User: The target is a DUF2188 domain-containing protein from Actinomycetes.

Target sequence: MPNNNRRDVSPNSGNGWKVTKPGASKPTATSRTQSGAEKIAKKQTSDAGGGQVYIHNPKGVIRDADTVKPGNESPRKDTKPRSTDEP

Starting nanobody, numbered sequentially along the chain: QVKLEESGGGLVQAGRSLRLSCAASEHLSSMLLLGWFRQAPGKERESVAVIDGELDTPSYADSVKGRFTISRDNAKKTLYLQMNSLKPEDTAVYYCAAYSRDQETGFSWGQGTQVTVSS

Folding the sequences together gives this model.
Amino acid sequence: MPNNNRRDVSPNSGNGWKVTKPGASKPTATSRTQSGAEKIAKKQTSDAGGGQVYIHNPKGVIRDADTVKPGNESPRKDTKPRSTDEP
Amino acid sequence: QVKLEESGGGLVQAGRSLRLSCAASEHLSSMLLLGWFRQAPGKERESVAVIDGELDTPSYADSVKGRFTISRDNAKKTLYLQMNSLKPEDTAVYYCAAYSRDQETGFSWGQGTQVTVSS
Repeated sequence: MPNNNRRDVSPNSGNGWKVTKPGASKPTATSRTQSGAEKIAKKQTSDAGGGQVYIHNPKGVIRDADTVKPGNESPRKDTKPRSTDEP
Repeated sequence: QVKLEESGGGLVQAGRSLRLSCAASEHLSSMLLLGWFRQAPGKERESVAVIDGELDTPSYADSVKGRFTISRDNAKKTLYLQMNSLKPEDTAVYYCAAYSRDQETGFSWGQGTQVTVSS
């Protein structure tokens, strides 16, 4: 069963890069660059509790992988914006 | 760290077949990704075939689709690459690769096995 925290970085149709969850057709983010999409994917995976980010080459085959540690052990970061969370 | 050892490379005529094997020091079922990569002279290493262990699905480079098949034998801790209808363009060092949950970045790699396809 795919890990819900996992994100895949792959080429977007047209131009740029997309971030997707396993098995999903709709991206959770896009970026003009691969490195930008990787940053977003790592943050999403970290915020979700840690997991893997898989990077696909321009032809869609996985070519690299990163393990991302949980970014937040605090119970409040994941679900609600707060005024102190916007400094 | 998983240790990987490739075998089965060699010189082969175009149109013929080879099967590469990769012996692993750990059970393949514990790996998140398993794959074969290759590097031709003067080129960067490229992914050839990768099994996504979570989705249990292989994917292939367009240049090898329909000709190459990745598979595994969990009992023998062995990953395979069946290479049919070989072309001179397939000439490269082939590397077995594995990625586990314990790794931070990048794959664990074997030392590589040379495949040379002559006309």

Reply: All structures and binding effects here are computed estimates, untested by experiment.

User: What happens when the binder changes serine 100 to asparagine and glutamate 104 to leucine?

Reply: Predicted binding is essentially unchanged, so the starting design stays. In CDR3, position 100 only grazes the target's Thr67, while position 104 bonds to it backbone to backbone, which leucine can do as well as glutamate.

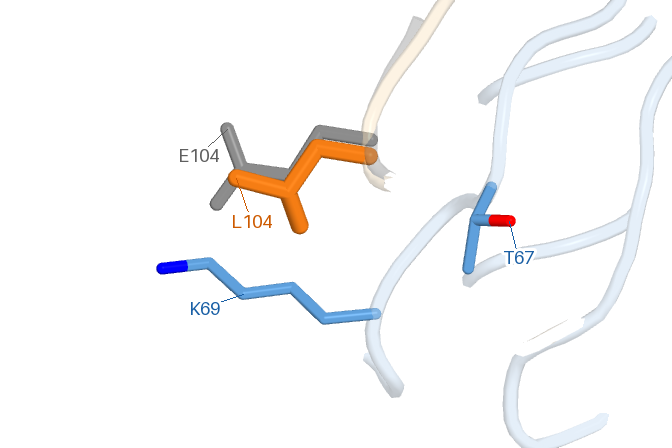
Glutamate 104 to leucine near the target's Thr67 and Lys69, with the old side chain gray, the new one orange and target residues blue. These views use one predicted model apiece and draw its polar contacts as dashes; a bond that most other predictions lack is treated as absent in the text.

User: What about leucine 33 to phenylalanine with valine 50 to phenylalanine?

Reply: This mutant is expected to reduce affinity and is set aside. Originally, Leu33 in CDR1 rests against the target's Tyr54 and Ile62, and Val50 in CDR2 against its Val61 and Ile62. The rings may crowd this hydrophobic patch, but the mutant has no reliable modeled pose to check.

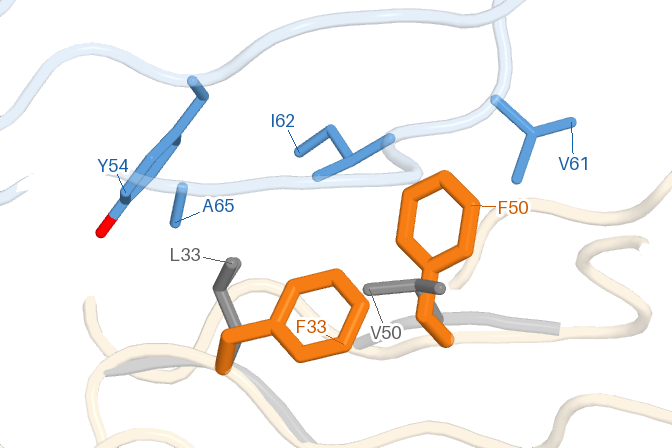
Leucine 33 and valine 50 to phenylalanine, overlaid on the earlier pose near the target's Tyr54, Val61 and Ile62.

User: And glutamate 54 to glutamine with tyrosine 99 to methionine?

Reply: The pair is predicted to diminish binding, so neither is kept. Glutamine lacks the charge behind Glu54's salt bridge to the target's Arg6, and methionine lacks the hydroxyl Tyr99 can offer the target's Thr67. Either loss could matter, though the mutant's placement is uncertain.

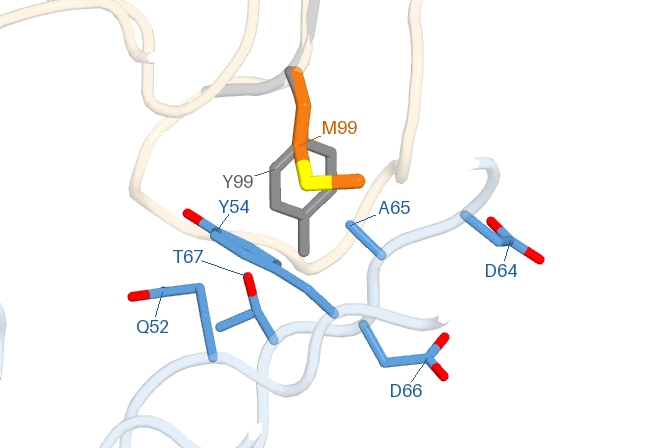
Tyrosine 99 to methionine, overlaid on the earlier pose near the target's Ala65, Asp66 and Thr67.

User: What does proline 58 to threonine do?

Reply: Predicted binding is much stronger, making this the best design so far. Neither residue at this CDR2 position holds a steady contact with the target, but nearby contacts shift. The binder's Ser47 trades a hydrogen bond with the target's Asn57 for one with its Ile62 backbone. The binder's Glu54 gains a hydrogen bond to the target's Tyr54, and Ser59 settles against the target's Val61. Removing proline's rigid ring may let the loop fit better.

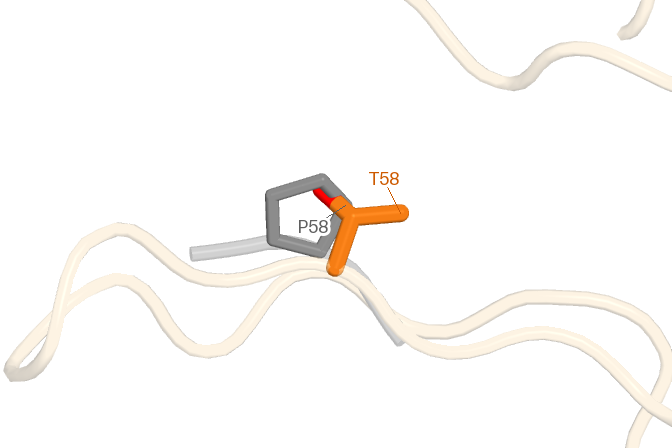
Proline 58 to threonine, with no target residue close enough to be drawn.

User: With Thr58 in place, how does leucine 32 to isoleucine fare?

Reply: It is predicted to destabilize the complex greatly and is dropped. Both side chains touch the target's Gln52 from CDR1. Elsewhere, the binder's Tyr99 loses a hydrogen bond to the target's Asp66 backbone, and Leu55 moves from the target's Pro2 to its Arg6. Isoleucine branches closer to the backbone and may disturb its neighbors in this setting.

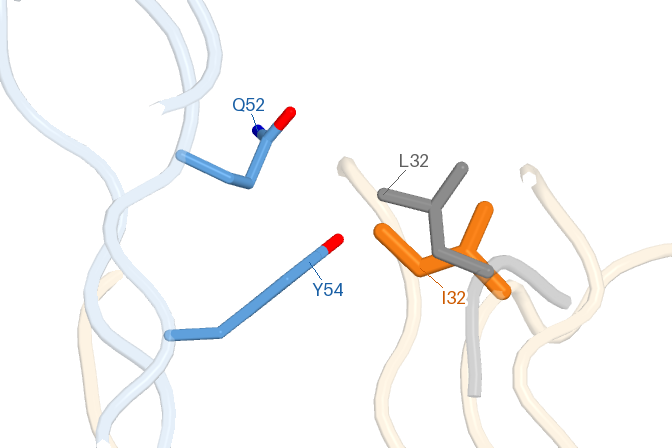
Leucine 32 to isoleucine beside the target's Gln52 and Tyr54.

User: What about threonine 105 to lysine?

Reply: Expected affinity hardly moves, and the best design so far stands. Thr105 hydrogen-bonds to the target's Asp66, whereas lysine only brushes Ala65 and Asp66, forming no salt bridge. That hydrogen bond appears dispensable.

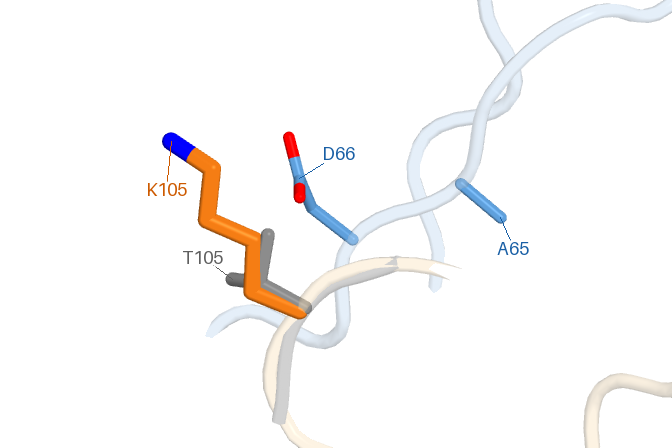
Threonine 105 to lysine near the target's Ala65 and Asp66.

User: Suppose leucine 32 to isoleucine comes with tyrosine 99 to histidine?

Reply: Predicted binding is weaker, so the pair is not kept. Ile32 touches the target's Gln52 and Tyr54. His99 hydrogen-bonds to the target's Gln52 and Thr67 and stays against its Tyr54 and Ala65, but loses tyrosine's bonds to the Asp66 and Thr67 backbone. The setback is smaller than with Ile32 alone, suggesting that histidine partly compensates.

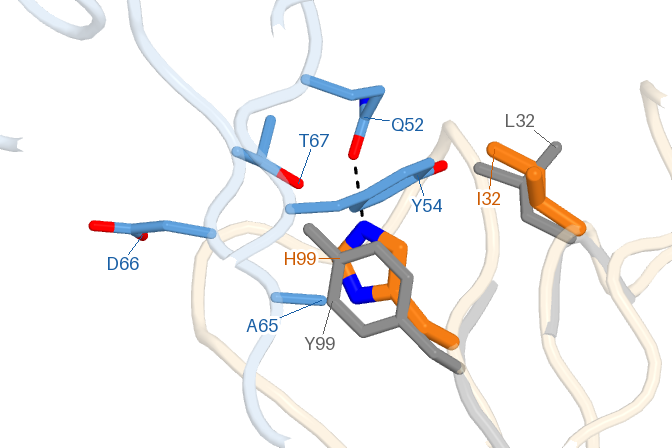
Leucine 32 to isoleucine and tyrosine 99 to histidine near the target's Gln52, Tyr54 and Thr67.

User: How about arginine 101 to tyrosine?

Reply: This substitution is expected to reduce affinity sharply, and Arg101 stays. Both residues merely skim the target's Gln52 and Thr67 from CDR3, so the contacts do not explain the drop.

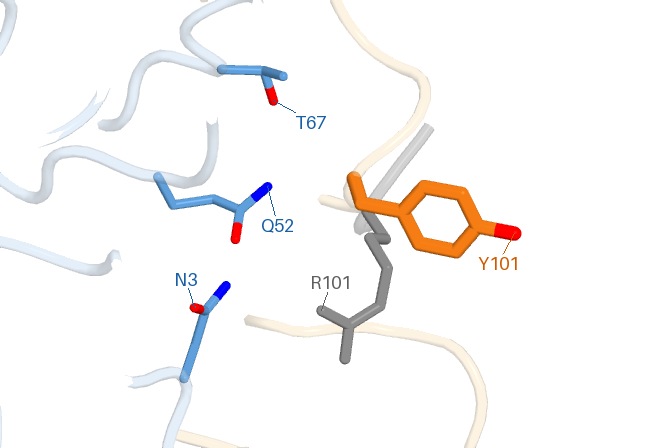
Arginine 101 to tyrosine near the target's Asn3, Gln52 and Thr67.

User: And leucine 33 to tryptophan with tyrosine 99 to aspartate?

Reply: Together they are predicted to diminish binding greatly and are discarded. No dependable pose emerges, so explanations are tentative. Tryptophan may be too large for Leu33's place against the target's Tyr54 and Ile62. Aspartate replaces a well-packed ring with a negative charge near the target's Asp66.

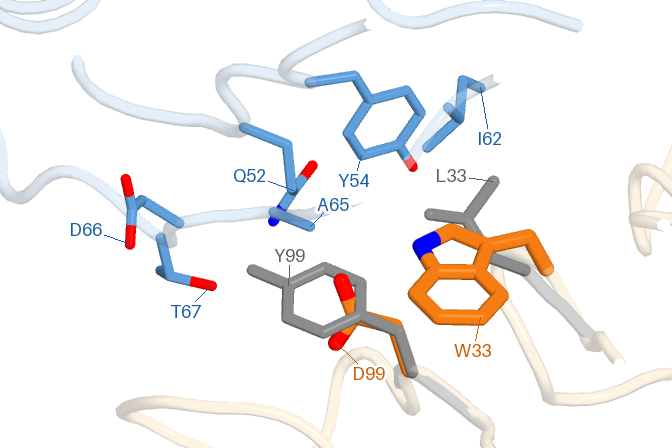
Leucine 33 to tryptophan and tyrosine 99 to aspartate, overlaid on the earlier pose near the target's Tyr54, Ile62 and Asp66.

User: What follows from aspartate 52 to glutamine with glutamate 104 to leucine?

Reply: Predicted binding is far weaker, and neither carries forward. The binder's Asp52 forms a salt bridge with the target's Arg6, which neutral glutamine cannot reproduce. Glu104 contacts the target through its backbone, and leucine was tolerated there earlier. That makes the lost salt bridge the likelier cause, although the mutant cannot be placed with confidence.

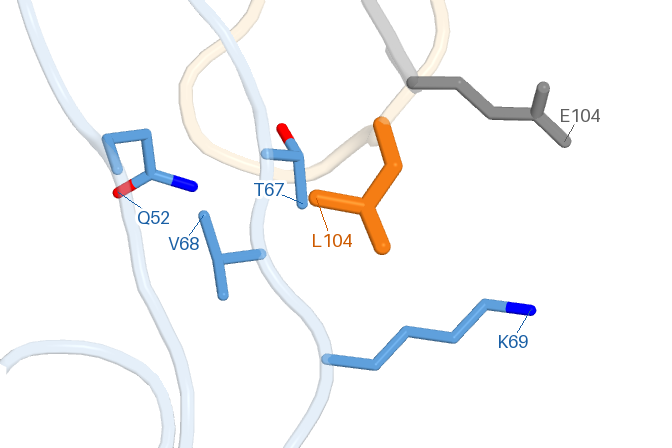
Glutamate 104 to leucine, overlaid on the earlier pose near the target's Thr67, Val68 and Lys69.

User: What about arginine 101 to serine?

Reply: This mutant is predicted to destabilize the complex and is set aside. Serine, like arginine, makes only glancing contact with the target's Gln52 and Thr67. Since both a small and a bulky replacement fall short, arginine may contribute through its charge or by shaping the loop.

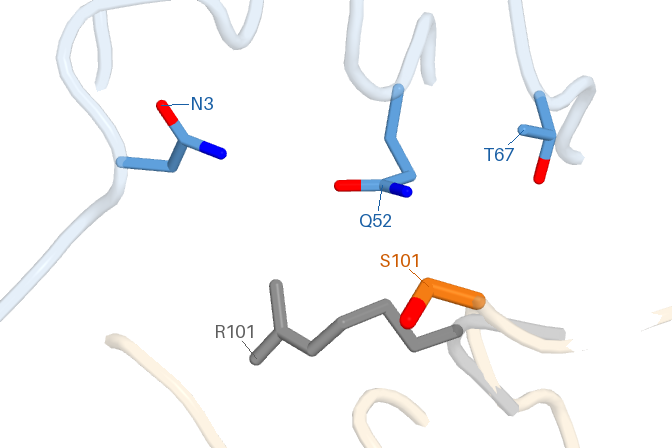
Arginine 101 to serine near the target's Asn3, Gln52 and Thr67.

User: And leucine 33 to isoleucine with tyrosine 99 to histidine?

Reply: The pair is predicted to boost binding substantially and becomes the best design so far. Ile33 retains leucine's contacts with the target's Tyr54 and Ile62. His99 lies against the target's Gln52, Tyr54 and Ala65, hydrogen-bonding to Tyr54 and Thr67, while the binder's Leu32 also reaches Tyr54. A compact polar ring beside aliphatic side chains may suit that tyrosine, though neither substitution is tested alone. The gain comes even though the binder's Glu54 and Glu104 lose hydrogen bonds and its Asp52 approaches the like-charged target Asp8.

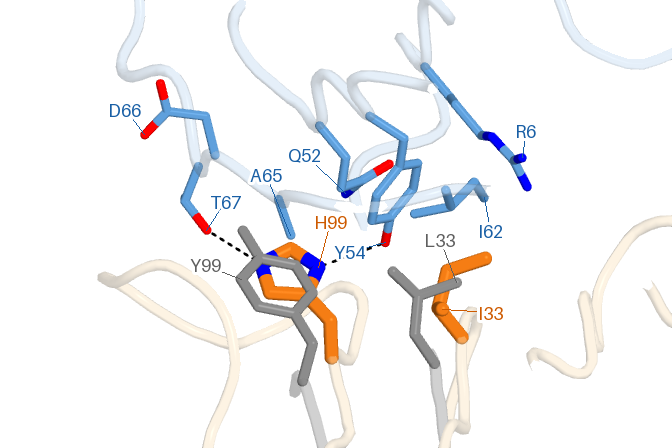
Leucine 33 to isoleucine and tyrosine 99 to histidine near the target's Tyr54, Ile62 and Thr67.

User: From there, what do glutamine 103 to leucine and threonine 105 to lysine do?

Reply: Predicted binding stays about level, so neither is adopted. Leu103 preserves glutamine's backbone hydrogen bond to the target's Thr67. Lys105 loses threonine's backbone bond to that residue and sits near the target's positive Lys42. New hydrogen bonds, from the binder's Glu54 to the target's Tyr54 and from His99 to the target's Gln52, may offset this.

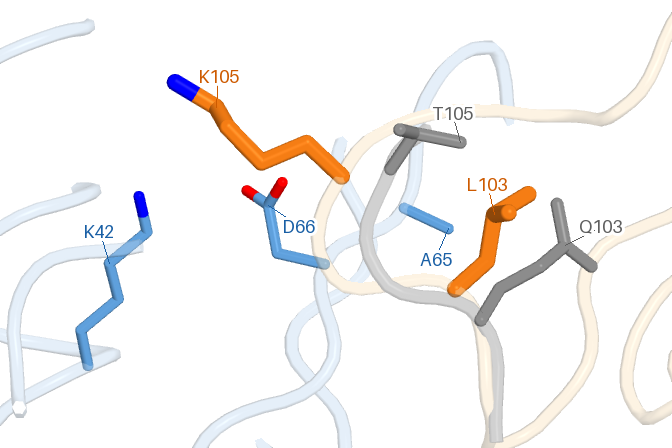
Glutamine 103 to leucine and threonine 105 to lysine near the target's Lys42, Ala65 and Asp66, with the old binder overlaid on the new pose.

User: What about arginine 101 to leucine with phenylalanine 107 to methionine?

Reply: They are expected to reduce affinity greatly and are not kept. Arg101 now rests against the target's Pro2, whereas leucine finds no lasting contact. Met107 retains phenylalanine's contacts with the target's Asp64 and Ala65. The binder's His99 and Gln103 lose hydrogen bonds to the target's Tyr54 and Thr67, respectively. Earlier mutants make the loss of arginine a suspect, but methionine could contribute.

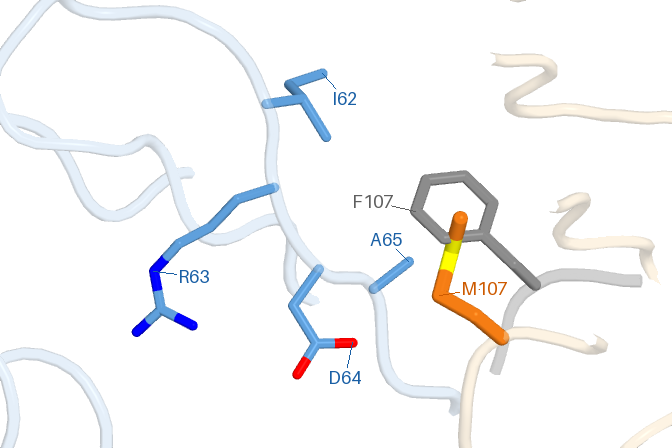
Phenylalanine 107 to methionine near the target's Arg63, Asp64 and Ala65.

User: And valine 50 to tyrosine with arginine 101 to isoleucine?

Reply: Predicted binding is much weaker, leaving the best design so far in place. Tyr50 keeps valine's contact with the target's Val61 and adds contact with Ile62, including a hydrogen bond to its backbone. Ile101 loses the target's Pro2 and only grazes its Gln52, while the binder's Ser47 leaves Val61. Extra contacts at position 50 do not rescue the pair, and the ring's own effect is unclear.

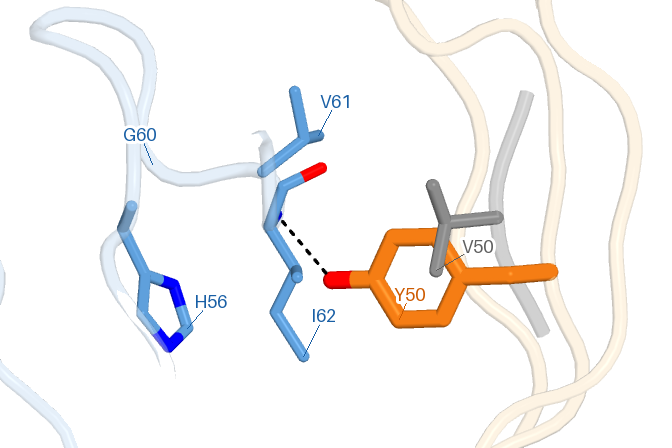
Valine 50 to tyrosine near the target's His56, Val61 and Ile62.

User: How do aspartate 52 to valine and arginine 101 to histidine fare?

Reply: This mutant is predicted to destabilize the complex severely and is dropped. Valine would relieve repulsion from the target's Asp8 but sacrifice the salt bridge to its Arg6, while histidine replaces the arginine touching its Pro2. Without a trustworthy pose, the cause remains uncertain.

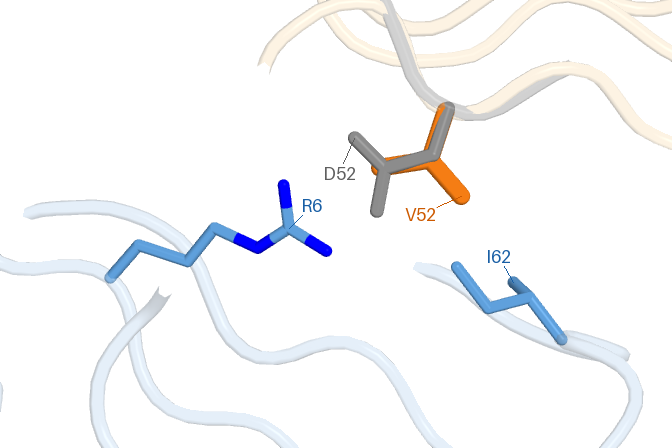
Aspartate 52 to valine, overlaid on the earlier pose near the target's Arg6 and Ile62.

User: What about leucine 32 to isoleucine with aspartate 102 to tyrosine?

Reply: The pair is expected to enhance affinity, and both are kept. Ile32 maintains leucine's contacts with the target's Gln52 and Tyr54. Asp102 only brushes the target's Pro2, and Tyr102 has no steady partner, but the binder's Thr105 gains a backbone-to-backbone hydrogen bond with the target's Thr67. Tyr102 may adjust CDR3, or Ile32, unfavorable earlier, may fit better beside Ile33 and His99. This mutant cannot separate those possibilities.

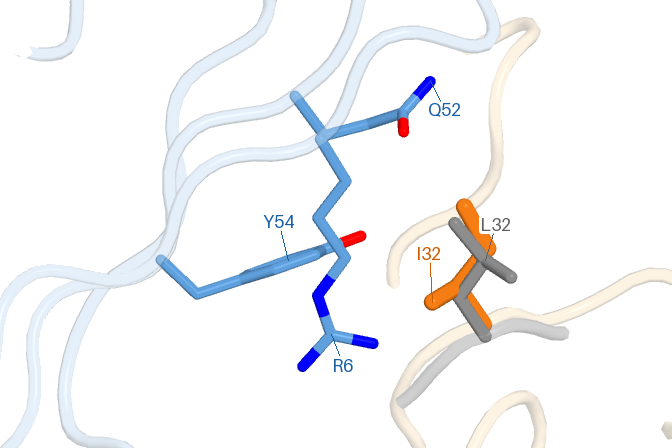
Leucine 32 to isoleucine near the target's Arg6, Gln52 and Tyr54.

User: Which design is best overall?

Reply: That last mutant, carrying Ile32, Ile33, Thr58, His99 and Tyr102. Its predicted binding is far stronger than the starting design's, and its interface is confidently modeled.

Final sequence: QVKLEESGGGLVQAGRSLRLSCAASEHLSSMIILGWFRQAPGKERESVAVIDGELDTTSYADSVKGRFTISRDNAKKTLYLQMNSLKPEDTAVYYCAAHSRYQETGFSWGQGTQVTVSS

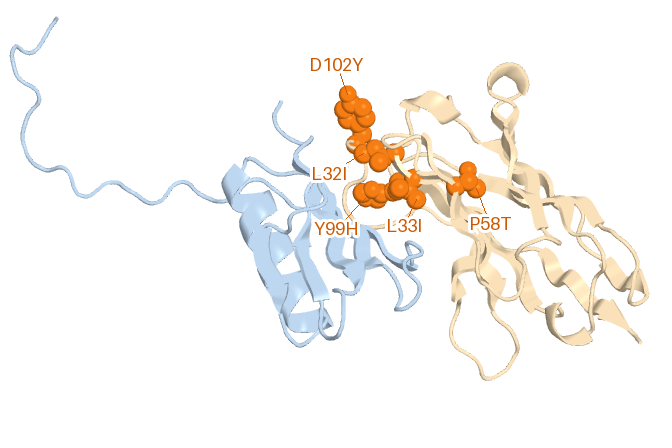
The final complex, with the target pale blue, the binder pale orange and side chains that differ from the start as orange spheres.

User: What does this target want from a binder?

Reply: The predictions favor modest aliphatic side chains at binder positions 32, 33 and 50, covering the target's Gln52, Tyr54, Val61 and Ile62, with the choice of leucine or isoleucine depending on context. Alongside Ile33, they favor histidine at 99, whose polar ring bonds to the target's Tyr54 and Thr67. Acidic residues at binder positions 52 and 54 pair with the target's Arg6.

The binder's Gln103 and Thr105 hold the target's Thr67 through their backbones, and side chains from 103 to 105 appear tolerant of change. The binder's Phe37 and Phe107 cover the target's Arg63 to Ala65, its Ser47 bonds to the Ile62 backbone, and its Asp62 pairs with the target's Lys59.

The predictions also favor threonine over proline at 58 and keeping arginine at 101, although neither makes much direct contact. They argue against large rings at 33 or 50, neutral residues at 52 or 54, and methionine or aspartate at 99, though those cautions all rest on paired substitutions.